Client: My target is PqqD, the pyrroloquinoline quinone biosynthesis peptide chaperone from Bacillaceae: MGWVVWILTNCFPKLAQKGRLKFDKVREKHLLLLPEKVVVLNDTAASILAFCDGNESIHTITEKMRSSLDSEKLPDFEIMKADITTFILKMVDEGWVVMQDARVKEL

The starting binder is this nanobody: EVQLVESGGGLVQPGGSLTLSCAASGFTISGYTLAWYRQAPGKKRELVAFITPDGVTNYMDSVKGRFTISRDNAKNSVYLQMNSLRAEDTAVYYCAAIRFVAIDSSWGQGTLVTVSS

A model of the two together, with the target as the first chain:
Amino acid sequence: MGWVVWILTNCFPKLAQKGRLKFDKVREKHLLLLPEKVVVLNDTAASILAFCDGNESIHTITEKMRSSLDSEKLPDFEIMKADITTFILKMVDEGWVVMQDARVKEL
Amino acid sequence: EVQLVESGGGLVQPGGSLTLSCAASGFTISGYTLAWYRQAPGKKRELVAFITPDGVTNYMDSVKGRFTISRDNAKNSVYLQMNSLRAEDTAVYYCAAIRFVAIDSSWGQGTLVTVSS
């Protein structure tokens, strides 16, 4: 419980250097381009990864997602934040996102 | 066919208890955040509680300590144990399965809970 709150306010996800986001105009698909594979992303996943710039906490990413989407169709803020957290941690497990700890950045 | 079916609603006296159940079919709940919402007549639907795939729970303030959400992935079900019920808990209760990032949500039809003398 405490570590989830700490991650949400003290760590800053960043798309890994080896990955690049691209929109394929022909297929109308968002892609994550990696050295050994291409991952097709839906619009929501692509938007979250575009905010993973090393400067936004997960809490802030959630706020920005809500600002950019139709609020009448959005789940409650806390559900949205929990699901975005799960997605980002999965991306970290794959090596596609790096979490920067604020304490490490100050070295 | 993707379905969520709530059960366990009914009439109960103040201070009583009910267990709501929600059974999913057509998909597995294991990757979903599961939520209970409620809507009283003339009021906005409100989030009551949710439980993440990893088991992290969250409750609205007025039900903390009285309600407990749980999930059983093997039975493909989510539950809401409601204790110390009050008149203000009277509402239709809805189960939802949500994966925001996957753009995937499903809702049940609701089960009525009436708390009355």

How does it sit on the target?

Consultant: All structures and binding effects here come from computation rather than measurement. Numbering runs sequentially along each chain, without an antibody scheme.

In the binder's CDR3 loop, F100 nestles among target residues T44, M65, L69, P75, M80, D83 and I84, with a backbone hydrogen bond to D83. Its loop neighbours I98, V101 and I103 also meet the target. In CDR2, F50 lies against target E78, I79 and A82, and V56 reaches target M1. From the framework, Y37 hydrogen-bonds to target D76, while L47 touches target D76 and I79. This is our first baseline, meaning the best design so far.

Client: Binder I98 rests on target I79. Could I98F give a tighter hold?

Consultant: No, the predicted hold is looser. The ring touches target P75 as well as I79, but binder V101 loses its packing against target I48 and D83. The extra bulk may shift the loop.

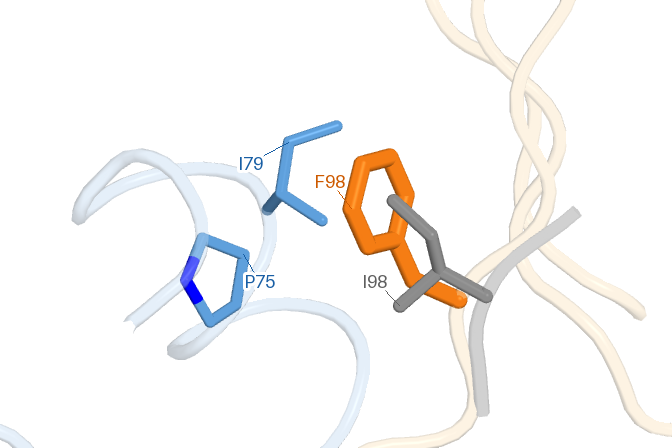
I98F beside target P75 and I79, with the old side chain gray, the new one orange and target residues blue. The close-ups each come from a single predicted structure, whose polar contacts are dashed; the text goes by what most predictions agree on, which may be fewer bonds.

Client: What does I98F do to binding when paired with F100V, which replaces the ring lying among target M65, L69 and their neighbours?

Consultant: The pair weakens predicted binding. V100 keeps target P75, M80 and D83 but no longer reaches T44, M65, L69 or I84, probably leaving that pocket underfilled. Binder T33 gains contacts with target I79 and D83, while binder V101 loses those with target I48 and D83.

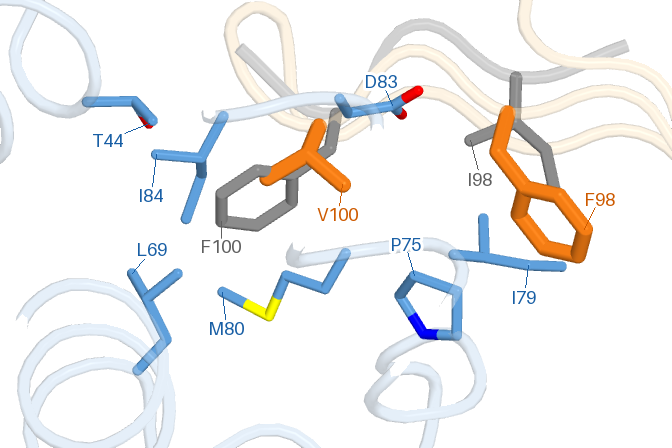
I98F and F100V with target T44, L69, P75, I79, M80, D83 and I84.

Client: Binder F100 occupies that pocket, and A102 only grazes target N42. Is the variant with F100Y and A102G predicted to improve on the baseline?

Consultant: No, it is a large step backward, with no reliable binding position. Burying tyrosine's hydroxyl could be costly, or glycine could make the loop too flexible; the two effects cannot be separated.

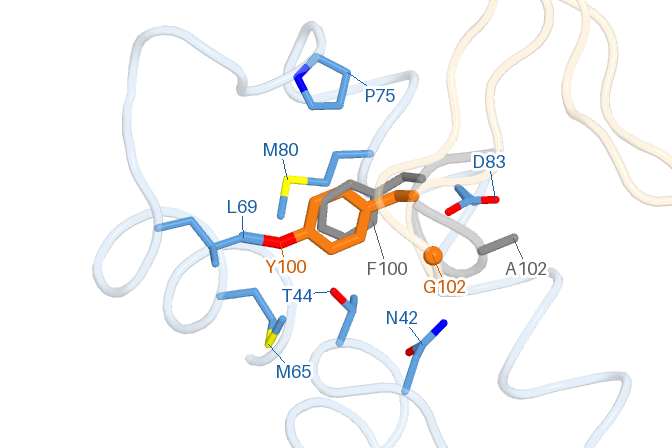
F100Y and A102G with target N42, T44, M65, L69, P75, M80 and D83.

Client: Binder V101 touches target A45, I48, D83, I84 and F87, and its backbone hydrogen-bonds to N42 and D83. Would the V101H variant bind less well than the baseline?

Consultant: No, it is predicted to bind better and becomes the baseline. Histidine gives up target A45, I48 and I84, keeps the other contacts, and adds a side-chain hydrogen bond to D83. Giving that acidic group a polar partner plausibly outweighs the lost hydrophobic packing.

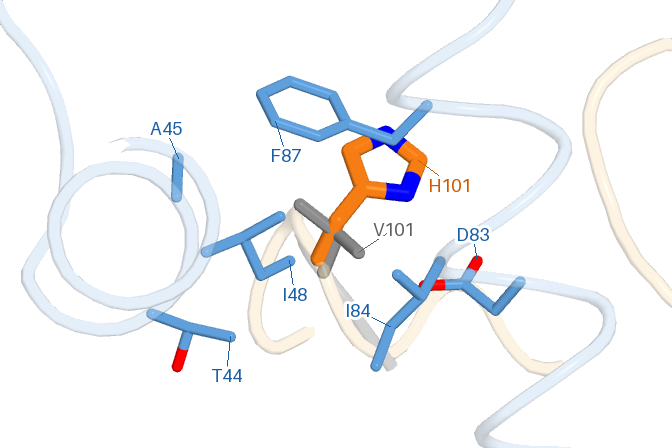
V101H with target T44, A45, I48, D83, I84 and F87.

Client: Binder N58 has no lasting target contact, while H101 bonds to target D83. Could N58K with H101I tighten the hold?

Consultant: No, the modelled hold is far looser. K58 forms a salt bridge with target E78 and binder I98 reaches target P75, but I101 loses both hydrogen bonds to target D83, and binder I103 leaves target N42 and T44. Those losses probably dominate.

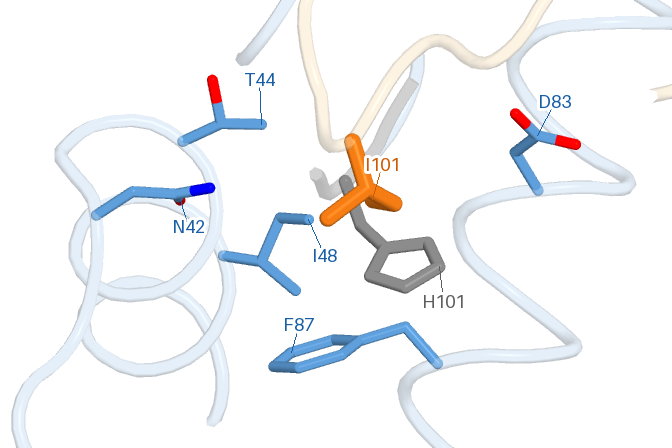
H101I with target N42, T44, I48, D83 and F87.

Client: Binder R99 only brushes target D83. What does R99G do to binding?

Consultant: It greatly weakens predicted binding, and the nanobody finds no dependable placement. So faint a contact doesn't explain this; arginine may support the loop's shape or complement the nearby negative charge.

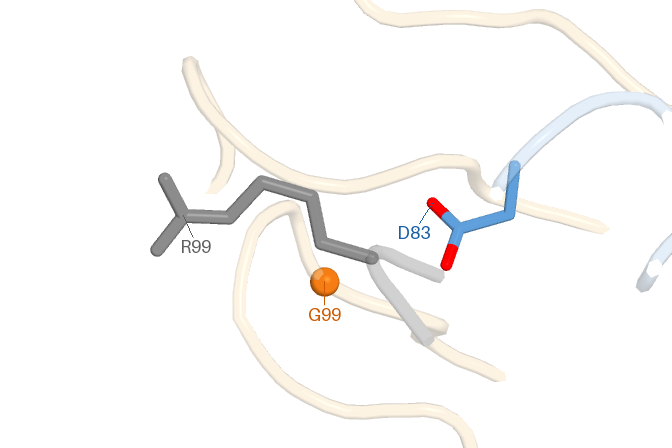
R99G beside target D83.

Client: In the binder's CDR1, T33 just skims target I79. Is T33S expected to be an improvement?

Consultant: No, it is a major setback, and the complex becomes uncertain. Serine keeps the hydroxyl but drops a methyl group, so threonine's branched shape may matter for local packing.

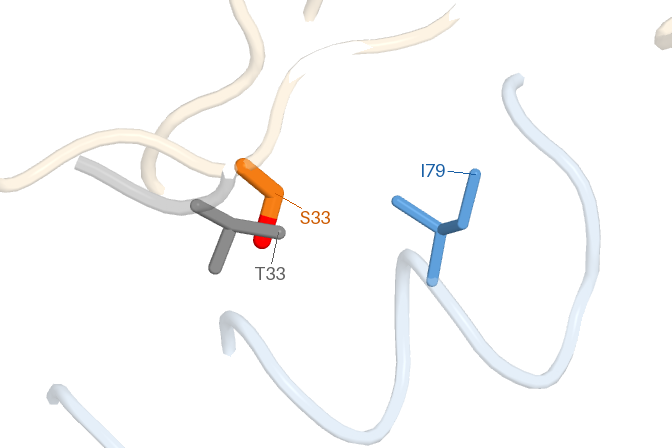
T33S beside target I79.

Client: Returning to binder R99 and its slight contact with target D83, would the R99L variant bind less well?

Consultant: Yes, much less well in the prediction, with no clear bound arrangement. Since leucine suffers as glycine does, added flexibility alone is an unlikely explanation. Arginine's charge or length may be what counts.

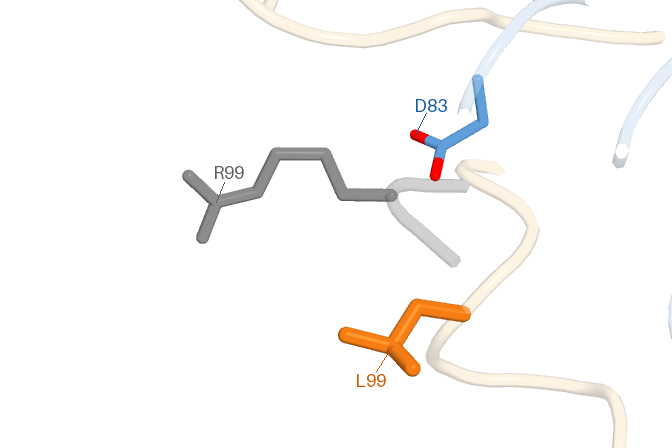
R99L laid onto the earlier design's pose, beside target D83.

Client: Could T33F, putting a ring where threonine hardly meets target I79, give a tighter hold?

Consultant: No, the computed hold is much looser, and no trustworthy fit emerges. The ring may crowd the facing target helix. With smaller and larger replacements both faring poorly, this site seems to suit threonine's size.

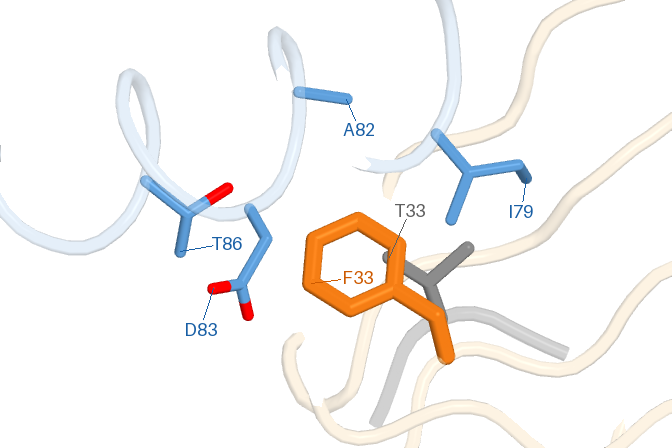
T33F with target I79, A82, D83 and T86.

Client: Binder R99 grazes target D83, and F100 sits among target T44, M65, P75, M80, D83 and I84. What do R99M and F100I do together?

Consultant: They sharply weaken predicted binding, leaving the contacts unresolved. Losing the positive charge, the pocket-filling ring or both could be responsible.

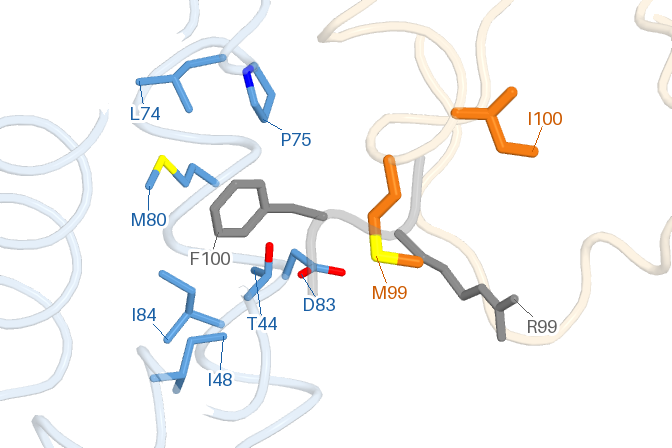
R99M and F100I laid onto the earlier design's pose, with target T44, I48, L74, P75, M80, D83 and I84.

Client: Binder I98 leans on target I79. Is I98L predicted to improve on the baseline?

Consultant: No, it falls far behind and cannot be placed with confidence. Leucine matches isoleucine in size but branches farther from the backbone, which suggests that shape matters here beyond simple hydrophobicity.

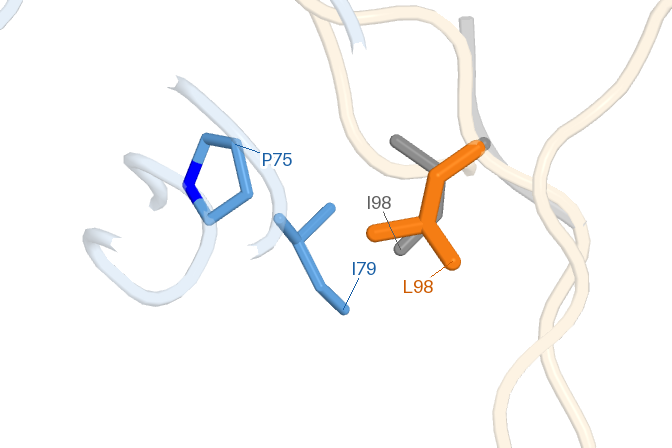
I98L laid onto the earlier design's pose, beside target P75 and I79.

Client: Binder F50 covers target E78, I79 and A82. Would the F50R variant bind less well?

Consultant: Yes, it is expected to bind far less well, with no settled orientation. Arginine could in principle pair with target E78, but it is probably a poor cover for nonpolar I79 and A82.

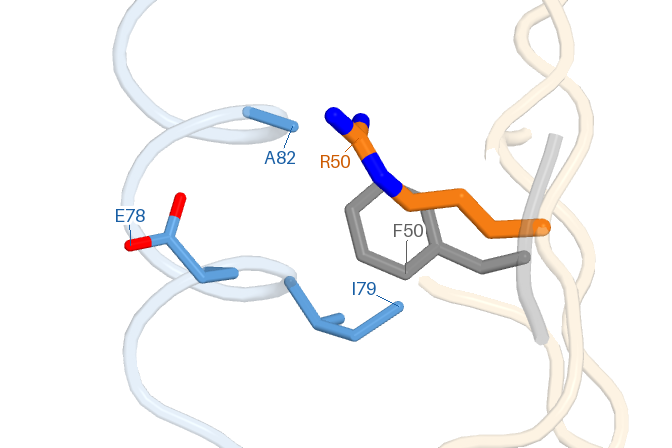
F50R with target E78, I79 and A82.

Client: Binder I98 contacts target I79, and R99 lightly meets target D83. Could I98V with R99L tighten the hold?

Consultant: No, the predicted hold is far looser, without a credible bound structure. R99L is already very damaging alone and may account for this, so we learn little about valine.

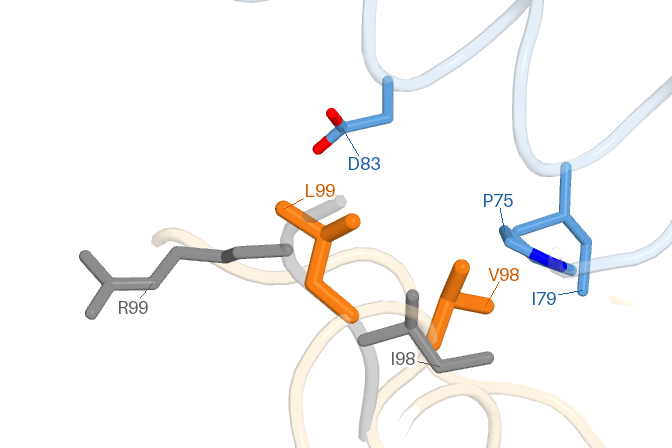
I98V and R99L laid onto the earlier design's pose, with target P75, I79 and D83.

Client: Binder D54 has no consistent target partner, while I103 rests against target N42 and T44. What do D54L and I103R do to binding?

Consultant: They strengthen predicted binding, and both join V101H in the baseline. R103 lies against target T44 and hydrogen-bonds to it, L54 grazes target L89, and binder P53 now meets target T86. The new bond, closer CDR2 packing or less negative charge near an acidic surface could each help; neither substitution can be credited alone.

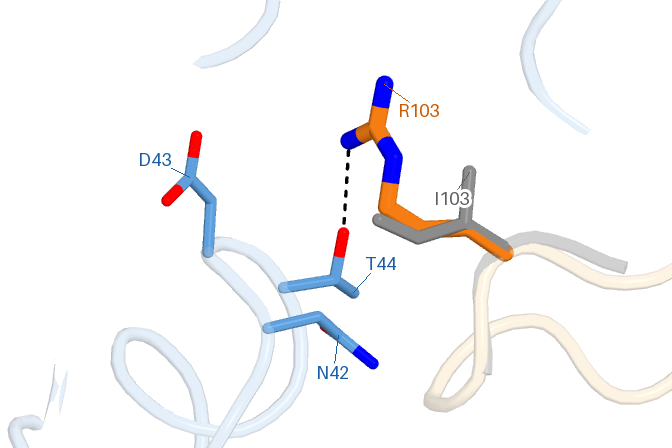
I103R with target N42, D43 and T44.

Client: Binder A102 makes only glancing contact with target N42. Is A102Q predicted to be an improvement?

Consultant: Yes, an improvement, and it enters the baseline. Glutamine still only brushes target N42, so its own contacts don't explain the gain. Binder I98 now reaches target P75, perhaps reflecting a small adjustment of the loop.

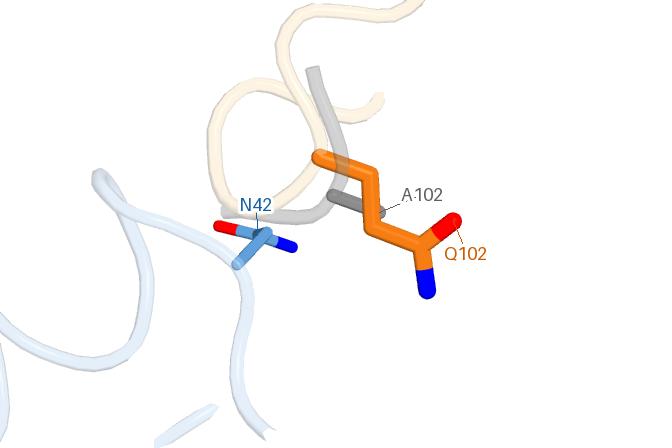
A102Q beside target N42.

Client: Binder F50 lies over target E78, I79 and A82, and H101 engages target N42, D83 and F87. Would a variant with F50K and H101I bind less well?

Consultant: Yes, far less well by prediction. K50 loses target A82, and I101 trades its bonds to target D83 for packing against A45 and I84. Binder T33 gains target I79 and D83, but binder P53 and R103 lose their packing on target T86 and T44, respectively. Both variants containing H101I fare badly, which points toward the lost hydrogen bonds without isolating them.

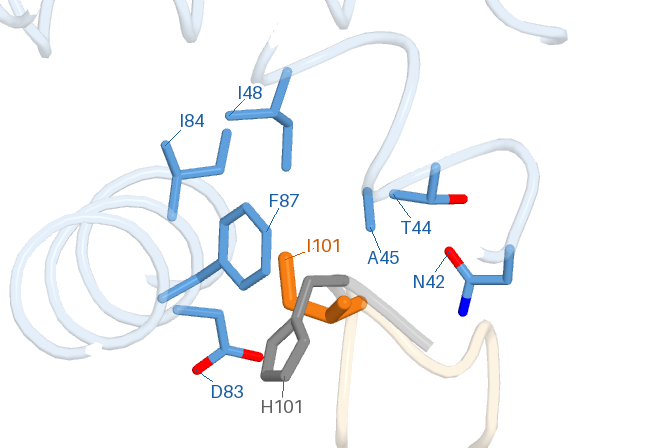
H101I with target N42, T44, A45, I48, D83, I84 and F87.

Client: Binder F100 is surrounded by target T44, M65, L69, P75, M80, D83 and I84. Could F100L give a tighter hold?

Consultant: No, the computed hold is far looser, with no reliable placement. Leucine is hydrophobic too, but probably lacks the reach and flat face this pocket favors.

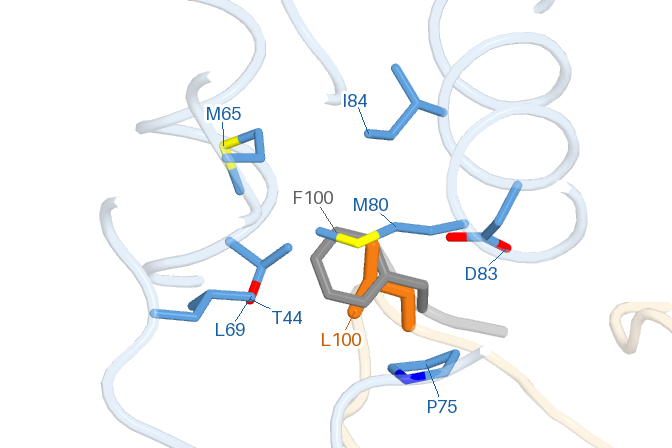
F100L with target T44, M65, L69, P75, M80, D83 and I84.

Client: Which design comes out best overall?

Consultant: The one carrying D54L, V101H, A102Q and I103R. It has a confidently modelled interface and is predicted to bind far better than the start. Its sequence is: EVQLVESGGGLVQPGGSLTLSCAASGFTISGYTLAWYRQAPGKKRELVAFITPLGVTNYMDSVKGRFTISRDNAKNSVYLQMNSLRAEDTAVYYCAAIRFHQRDSSWGQGTLVTVSS

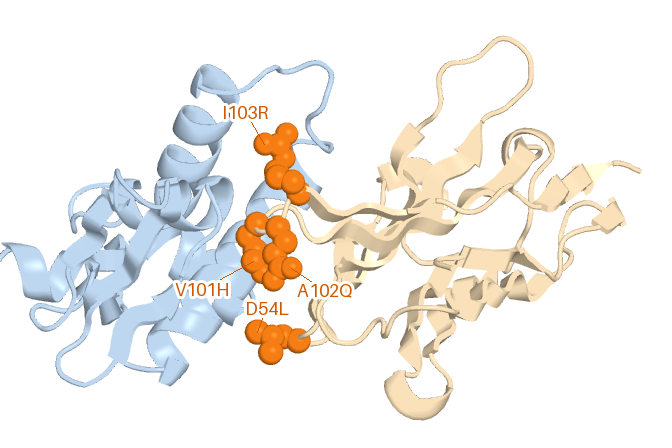
The whole final complex, with the target pale blue, the binder pale orange and side chains that differ from the start as orange spheres.

Client: What does this target want from a binder?

Consultant: The predictions favor a hydrophobic anchor with polar partners beside it. In CDR3, that means phenylalanine at 100 filling the target pocket around M65, M80 and I84, and histidine at 101 bonding to target D83 while touching F87. Binder I98, F50 and L47 provide nonpolar cover for target I79, and binder Y37 bonds to target D76. At the edges, the predictions favor glutamine at binder position 102 and, as a pair, leucine at 54 with arginine at 103.

They disfavor smaller aliphatic side chains at binder position 100, a positive charge at 50, and variants that give up the bonds from 101 to target D83. They also favor keeping binder T33, I98 and R99: a residue with little direct contact can still matter, and even a conservative substitution such as T33S or I98L can carry a large predicted cost.